Biochemist: How does an antibody grip a surface where leucines, charged side chains and bare strand backbone lie side by side? The site is on sporulation protein YqfC from Alicyclobacillaceae.

The target sequence: MPSMKRRWKQLATEWLSLPPDALQDVSRVTCLNGNEVIVENIESLLRVSDTQVDIDVGHAVLHVHGESFVVTLASTTEVHLRGSVSSLSYSSRGASK

The starting Fv: VH: DVQLVESGGGLVQPGGSLRLSCTVSGITVSEDYITWVRQAPGKGLEYIGYIDDGGSAYYADSVKGRFTISKDTSKNTVYLQMNSLRAEDTAVYYCARGTPFGLKFTLWGQGTLVTVSS VL: DIQMTQSPSTLSASVGDRVTITCQSSQNLGVPNALSWYQQKPGKAPKLLIYWADNLESGVPSRFSGSGSGTEFTLTISSLQPDDFATYYCAGVFDDDNYTFGQGTKLEIK

Backbone model:
């Protein structure tokens, strides 16, 4: 079932008359049982360690804290990590003023 | 509109100290990641370290213990404090937006020259 | 000792030539394919060309391409232009303390 989330985004935009960018530019975080995190539609990685992963999602930085993190897949658009997740939080990326 | 400008380079004797500044405009340094890279004359690029959005810093082995990266959010500036300088520290010092894990250093300062010579 | 070794160190070529530069890491990268290629001209800061081993940065001409995985990576310029004579660096990420540039490849006009 690869691309199901991407196909859903395109269908929703088309049928609901949403702006083309509203769903297509949204990052998605899936946390499975506190042991695996999948982040889709990212801009870049910023930090990877066994206790912290920082991800630029465009409008913000996603901070994933925990233990024993291993990145199992990384690409231009997504990152998968495994480990014990303790928290997820967002912070502002240094925005232009 | 985002700019980084290094300053504070100059001539210093071995064993001396010097503080470089990376003044940032167009973004807020308290919410961003800044990396230092240097290049000795006629040589390749060398990673020095970076500072994260929380103010924690990380260093290459070659400078660990001698160099300190810090930031002053009220001045929107990142500092590189260099102590116990050696001739091999002679280089142009760059700051760049981002971290090594971002893989994408697209925004660099112009560099500032540090010369360590007796 | 973590090292990135580029070959060749110097390469002479003519406008229109196809050029390949290689980068070999002494060990696996900290995140798979966490390798970038930079172009640098004298007196200028480096310019990003390729990231994630094979992804072209915005605004970089399509004659540049990257490939490779594991410990061996290549940068290819399919048809050299006069603007391409410069020094090229790969850079690999191993961890917070170990981000390593290759020693550089100087591309000169023949």
């Amino acid at each position: 079932m690869p691309s199901m989330k991407r196909r859903w985004k395109q269908l929703a935009t088309e049928w609901l008359s949403l702006p083309p960018d509203a769903l297509q530019d949204v990052s998605r975080v899936t946390c499975l049982n506190g042991n695996e995190v999948i982040v889709e539609n990212i801009e870049s990685l910023l930090r990877v360690s066994d206790t912290q992963v920082d991800i630029d999602v465009g409008h913000a930085v996603l901070h994933v804290h925990g233990e024993s993190f291993v990145v199992t897949l990384a690409s231009t658009t997504e990152v998968h990590l495994r480990g014990s997740v303790s928290s997820l939080s967002y912070s502002s990326r240094g925005a232009s003023k | 509109d985002v700019q980084l400008v290094e300053s504070g380079g100059g001539l210093v004797q071995p064993g001396g100290s010097l503080r470089l500044s990376c003044t940032v405009s167009g973004i807020t340094v308290s919410e961003d990641y800044i990396t230092w890279v240097r290049q000795a004359p006629g040589k390749g690029l060398e990673y020095i370290g970076y500072i994260d959005d929380g103010g924690s810093a990380y260093y290459a082995d070659s400078v660990k213990g001698r160099f300190t990266i810090s930031k002053d959010t009220s001045k929107n500036t990142v500092y590189l404090q260099m102590n116990s300088l050696r001739a091999e520290d002679t280089a142009v010092y760059y700051c760049a937006r981002g971290t090594p894990f971002g893989l994408k250093f697209t925004l660099w300062g112009q560099g500032t020259l540090v010369t360590v010579s007796s | 000792d973590i090292q990135m070794t580029q070959s060749p160190s110097t390469l002479s070529a003519s406008v229109g030539d196809r050029v390949t530069i290689t980068c070999q890491s002494s060990q696996n990268l900290g995140v798979p394919n966490a390798l970038s290629w930079y172009q640098q001209k004298p007196g200028k800061a480096p310019k990003l060309l390729i990231y994630w081993a094979d992804n072209l940065e915005s605004g970089v001409p399509s004659r540049f391409s990257g490939s490779g995985s594991g410990t061996e990576f290549t940068l290819t310029i399919s048809s050299l232009q006069p603007d391409d004579f410069a020094t090229y660096y790969c850079a690999g990420v191993f961890d917070d303390d170990n981000y390593t540039f290759g020693q550089g490849t100087k591309l000169e006009i023949k």

Structural biologist: It has to cover the greasy groups while giving the polar ones partners to replace water. All structures and binding effects here are predictions from modelled interfaces, not measurements. Numbering runs sequentially along each chain, not by an antibody scheme, and each design is compared with the baseline, the best so far.

Biochemist: Heavy Phe101 lies against target Leu45 through Val48, and light Trp52 against target Leu45 and Ala74 through Thr76. With heavy F101L/light W52D, would binding suffer?

Structural biologist: Yes, predicted binding suffers, and no reliable pose emerges. Losing aromatic surface probably costs packing, though neither substitution can be blamed alone.

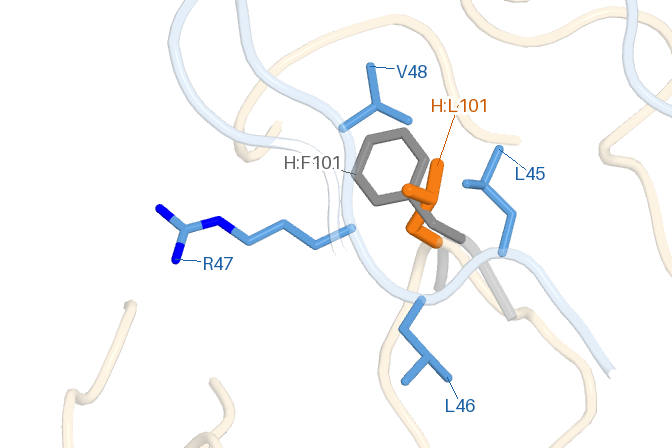
Heavy F101L beside target Leu45 through Val48, with the old side chain gray, the new one orange and the target blue. The close-ups each come from a single predicted structure, whose polar contacts are dashed; the text follows the consensus of the predictions, so the two can differ.

Biochemist: Heavy Gly26 shares a backbone hydrogen bond with target Ser96, and light Val31 touches target Val48 and Val71. Is heavy G26S/light V31D a stronger or weaker candidate?

Structural biologist: Weaker, by prediction. Its placement is uncertain, but a carboxylate among valines would plausibly lose water without gaining a partner.

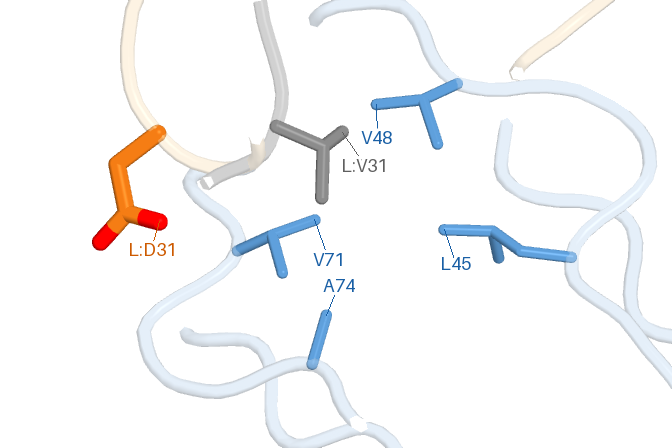
Light V31D with target Leu45, Val48, Val71 and Ala74.

Biochemist: Heavy Tyr33 rests on target Leu46 and hydrogen-bonds to Asp54, while heavy Tyr58 bonds to target Arg47. Does heavy Y33F/Y58F favour binding or disfavour it?

Structural biologist: It disfavours modelled binding. No dependable geometry results, but only the hydroxyls are removed, suggesting that at least one is useful.

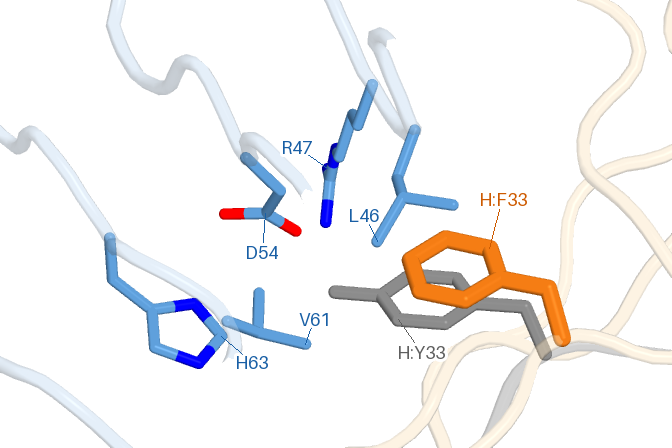
Heavy Y33F, laid onto the earlier pose, near target Leu46 and Asp54.

Biochemist: Heavy Asp32 forms a salt bridge with target Arg93, and heavy Thr99 touches target Leu46 and hydrogen-bonds to its backbone. Should heavy D32E/T99F be avoided?

Structural biologist: Yes, expected binding drops, with the contacts unresolved. Phenylalanine cannot supply threonine's hydroxyl, and the longer glutamate may misplace its charge.

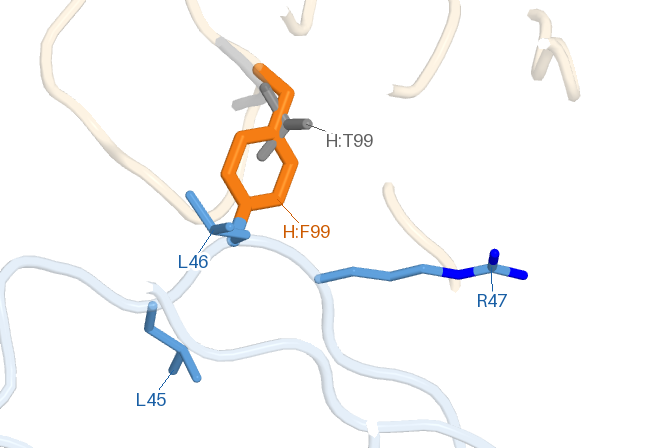
Heavy T99F beside target Leu45, Leu46 and Arg47.

Biochemist: Heavy Tyr50 grazes target Arg47, which heavy Tyr58 leans on and bonds to. What happens with heavy Y50S/Y58D?

Structural biologist: Computed binding gets weaker, and no trustworthy pose appears. An acid near arginine sounds attractive, but apparently cannot make up for removing both rings.

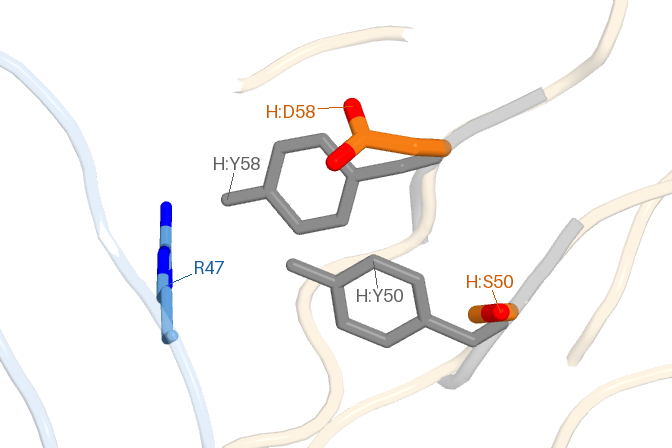
Heavy Y50S/Y58D, laid onto the earlier pose, with target Arg47.

Biochemist: Heavy Thr28 brushes target Gly94 and Lys97, and light Gly30 has no lasting contact. Would heavy T28S/light G30R hurt binding?

Structural biologist: No, predicted binding improves, and this becomes the baseline. Light Arg30 lies along target Val48 and Ser49, bonds to the latter's backbone and pairs with target Asp50. Heavy Ser28 holds nothing steadily, heavy Glu31 leaves target Ser92, and heavy Tyr33 loses its bond to target Asp54. The arginine's new reach probably outweighs those losses.

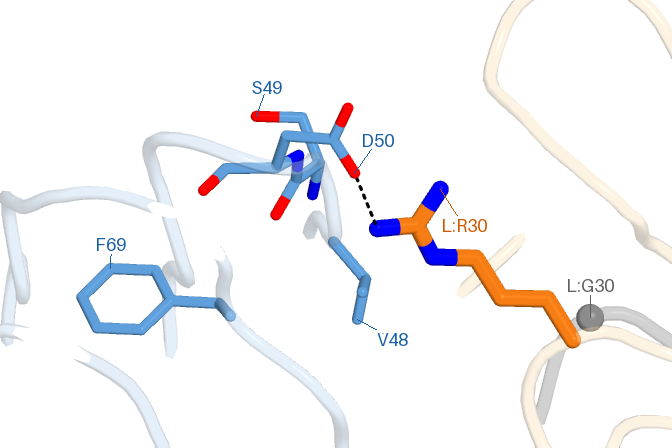
Light G30R with target Val48, Ser49 and Asp50.

Biochemist: Heavy Tyr58 still engages target Arg47, while light Asp95 has no regular partner on the target. Is heavy Y58L/light D95S stronger or weaker?

Structural biologist: Much stronger in the predictions, so both substitutions carry forward. Heavy Leu58 only skims target Arg47, light Ser95 stays unengaged, and light Asp96 loses its salt bridge to that arginine. However, heavy Glu31 settles against target Ser92 and Arg93, and heavy Tyr33 regains its bond to target Asp54. The local contacts don't explain the gain; the antibody may seat better overall.

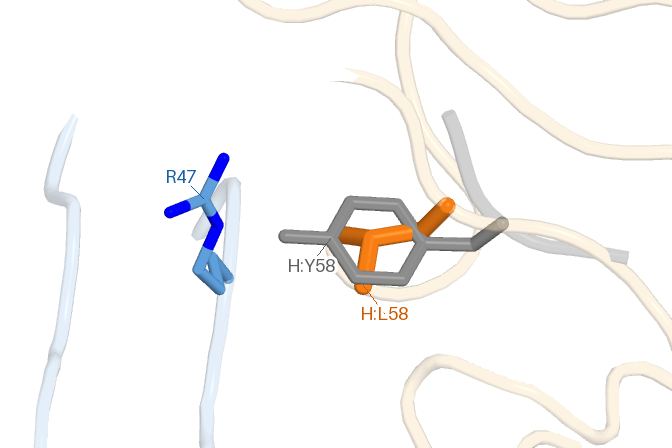
Heavy Y58L beside target Arg47.

Biochemist: Heavy Gly26 now just reaches target Ala95 and Ser96, and heavy Gly102 bonds backbone to backbone with target Leu45. Does heavy G26P/G102R favour binding?

Structural biologist: It strongly disfavours computed binding. Heavy Pro26 loses contact. Heavy Arg102 keeps the backbone bond, touches target Leu46 and pairs with Asp56, but approaches target Arg93. Repulsion, or strain from replacing flexible glycines, may outweigh the added contacts.

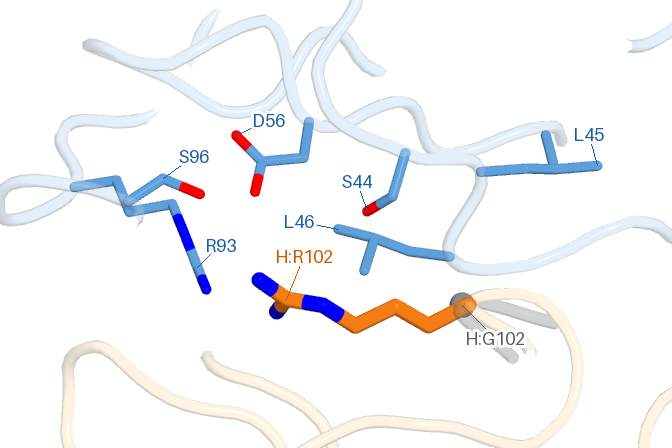
Heavy G102R with target Leu45, Leu46, Asp56 and Arg93.

Biochemist: Heavy Leu58 skims target Arg47, and light Tyr51, in the framework, covers target Thr76. Should heavy L58P/light Y51S be avoided?

Structural biologist: Yes, predicted binding drops sharply. Heavy Pro58 disengages, light Ser51 hardly reaches target Thr76, and heavy Tyr33 loses its bond to target Asp54, although some contacts form elsewhere. Proline may distort the backbone, and serine may be too small.

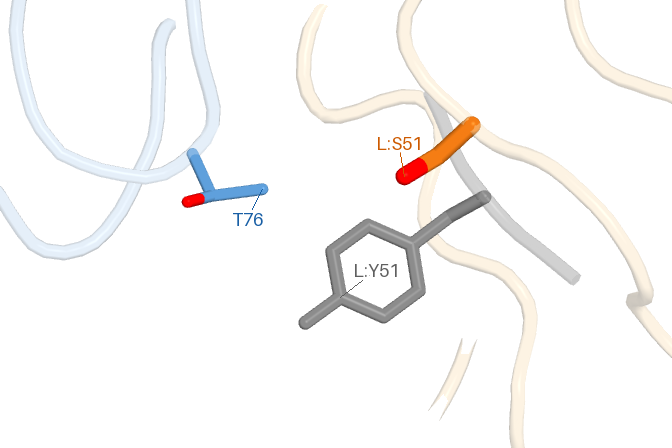
Light Y51S beside target Thr76.

Biochemist: Heavy Asp53 hydrogen-bonds to target His63 and Ser91, while light Asp96 brushes target Arg47 through Ser49. What happens with heavy D53N/light D96S?

Structural biologist: Modelled binding weakens. Light Ser96 makes the same faint contacts, but heavy Asn53 keeps only the bond to target Ser91. The histidine may prefer a charged acceptor.

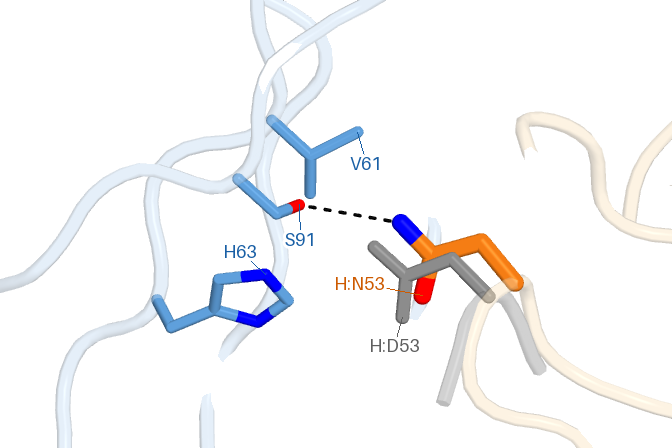
Heavy D53N with target Val61, His63 and Ser91.

Biochemist: Light Arg30 pairs with target Asp50, and light Val31 touches target Val71. Would binding suffer with light R30K/V31Y?

Structural biologist: Yes, it is expected to. Light Tyr31 spreads over target Leu45, Val71 and Ala74, but light Lys30 lets go, and heavy Tyr50 loses a hydrogen bond to target Arg47. Lysine may lack arginine's reach and geometry, or the bulky tyrosine may shift the loop.

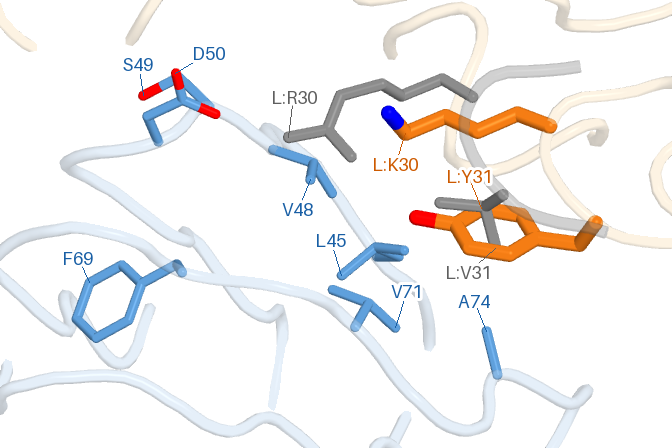
Light R30K/V31Y with target Leu45, Asp50, Val71 and Ala74.

Biochemist: Heavy Tyr33 meets target Leu46 and Asp54, and heavy Asp53 bonds to target His63 and Ser91. Is heavy Y33K/D53T a stronger or weaker candidate?

Structural biologist: Far weaker, by prediction, with no convincing pose. Lysine could in principle pair with an aspartate, but giving up the ring and the neighbouring carboxylate probably costs more.

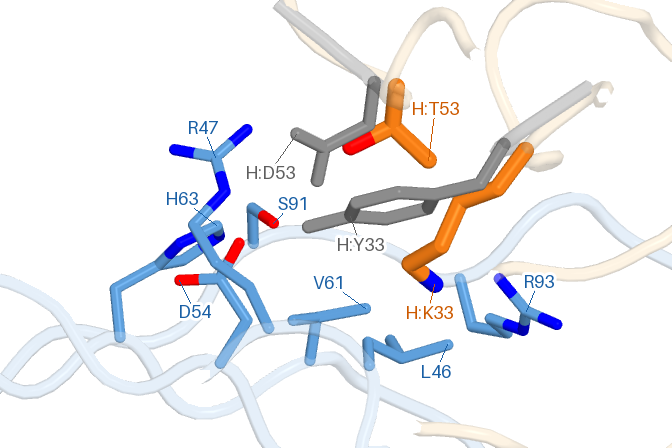
Heavy Y33K/D53T, laid onto the earlier pose, near target Leu46, Asp54, His63 and Ser91.

Biochemist: Light Pro32 has no persistent target contact, and light Tyr51 covers target Thr76. Does light P32T/Y51I favour binding or disfavour it?

Structural biologist: It favours predicted binding and becomes the baseline. Light Ile51 still rests on target Thr76, and light Thr32 stays unengaged. Heavy Phe101 comes off target Leu46, and light Trp52 off target Leu45, so the contacts don't account for the gain. Removing proline might relax the loop.

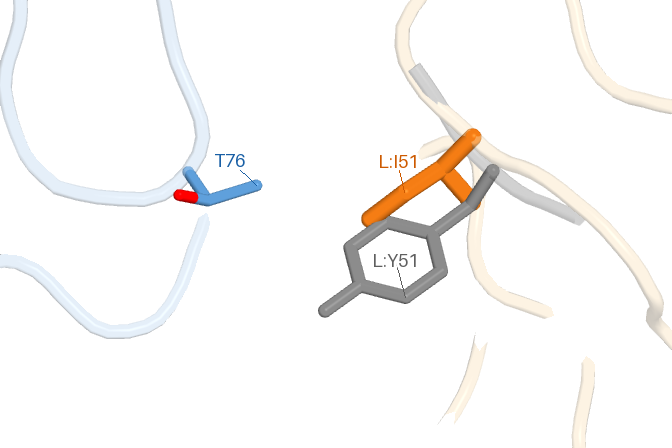
Light Y51I beside target Thr76.

Biochemist: Heavy Asp52 forms a salt bridge with target Arg47, and heavy Thr99 bonds to the backbone of target Leu46. Should heavy D52Y/T99M be avoided?

Structural biologist: Yes, computed binding falls steeply. The pose is uncertain, but both substitutions replace a small, matched polar group with bulk, which likely fits poorly.

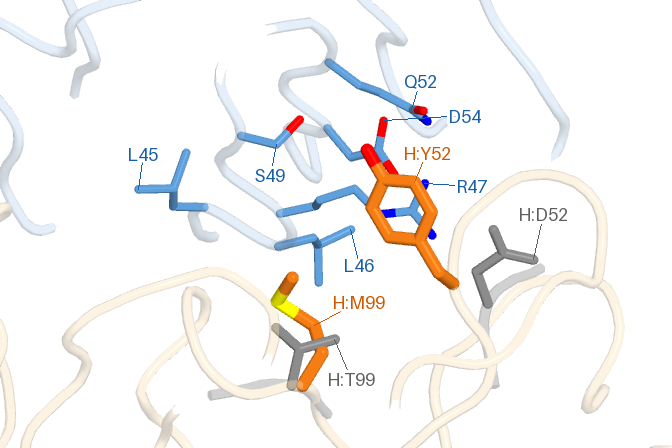
Heavy D52Y/T99M, laid onto the earlier pose, near target Leu46 and Arg47.

Biochemist: With heavy Asp52 on target Arg47 and light Ile51 on target Thr76, what happens with heavy D52S/light I51V?

Structural biologist: Predicted binding gets much weaker. Heavy Ser52 loses the arginine, light Val51 scarcely meets the threonine, and heavy Asp53 loses its bond to target His63. The missing salt bridge is a likely cause, though thinner packing may contribute.

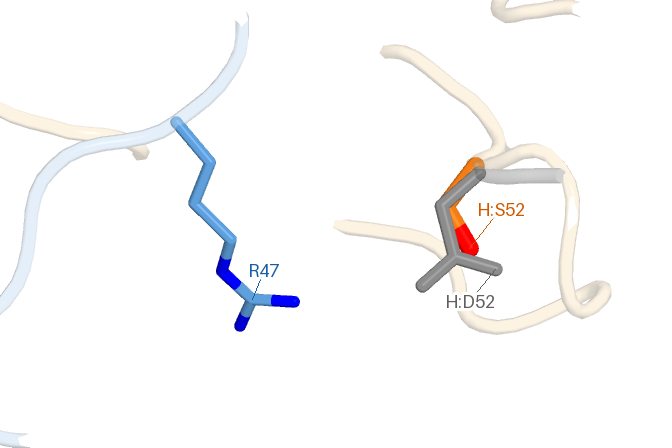
Heavy D52S beside target Arg47.

Biochemist: Which design comes out best overall?

Structural biologist: The one carrying heavy T28S/Y58L and light G30R/P32T/Y51I/D95S. It is predicted to bind far better than the start, with a confidently modelled interface.

Its sequence: VH: DVQLVESGGGLVQPGGSLRLSCTVSGISVSEDYITWVRQAPGKGLEYIGYIDDGGSALYADSVKGRFTISKDTSKNTVYLQMNSLRAEDTAVYYCARGTPFGLKFTLWGQGTLVTVSS VL: DIQMTQSPSTLSASVGDRVTITCQSSQNLRVTNALSWYQQKPGKAPKLLIIWADNLESGVPSRFSGSGSGTEFTLTISSLQPDDFATYYCAGVFSDDNYTFGQGTKLEIK

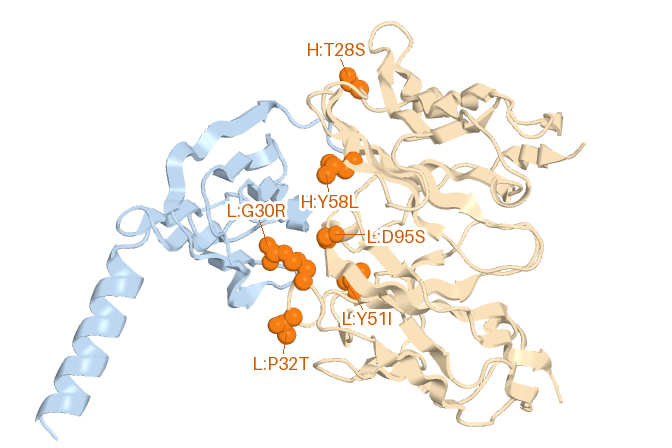
The final complex, with the target pale blue, the antibody pale orange and side chains that differ from the start as orange spheres.

Biochemist: So what does this target want from a binder?

Structural biologist: The predictions favour a grip on the target strand from Leu45 to Val48: an aromatic ring at heavy Phe101, with small residues, heavy Thr99 and Gly102, bonding to its backbone. Around that, they favour matched charges, with heavy Asp52 on target Arg47, heavy Asp32 on target Arg93 and light Arg30 on target Asp50. Heavy Tyr33 offers a hydroxyl to target Asp54, and heavy Asp53 a carboxylate to target His63 and Ser91.

Hydrophobic light Val31, Ile51 and Trp52 cover the target patch around Val71 and Thr76, and leucine suits heavy position 58 despite little contact. The predictions discourage acids on that patch, very small residues at light 51, bulk at heavy 99 or 102, proline at heavy 26 or 58, and assuming that a similar side chain will keep a polar bond. Because the substitutions all come in pairs, each single-position preference remains an inference.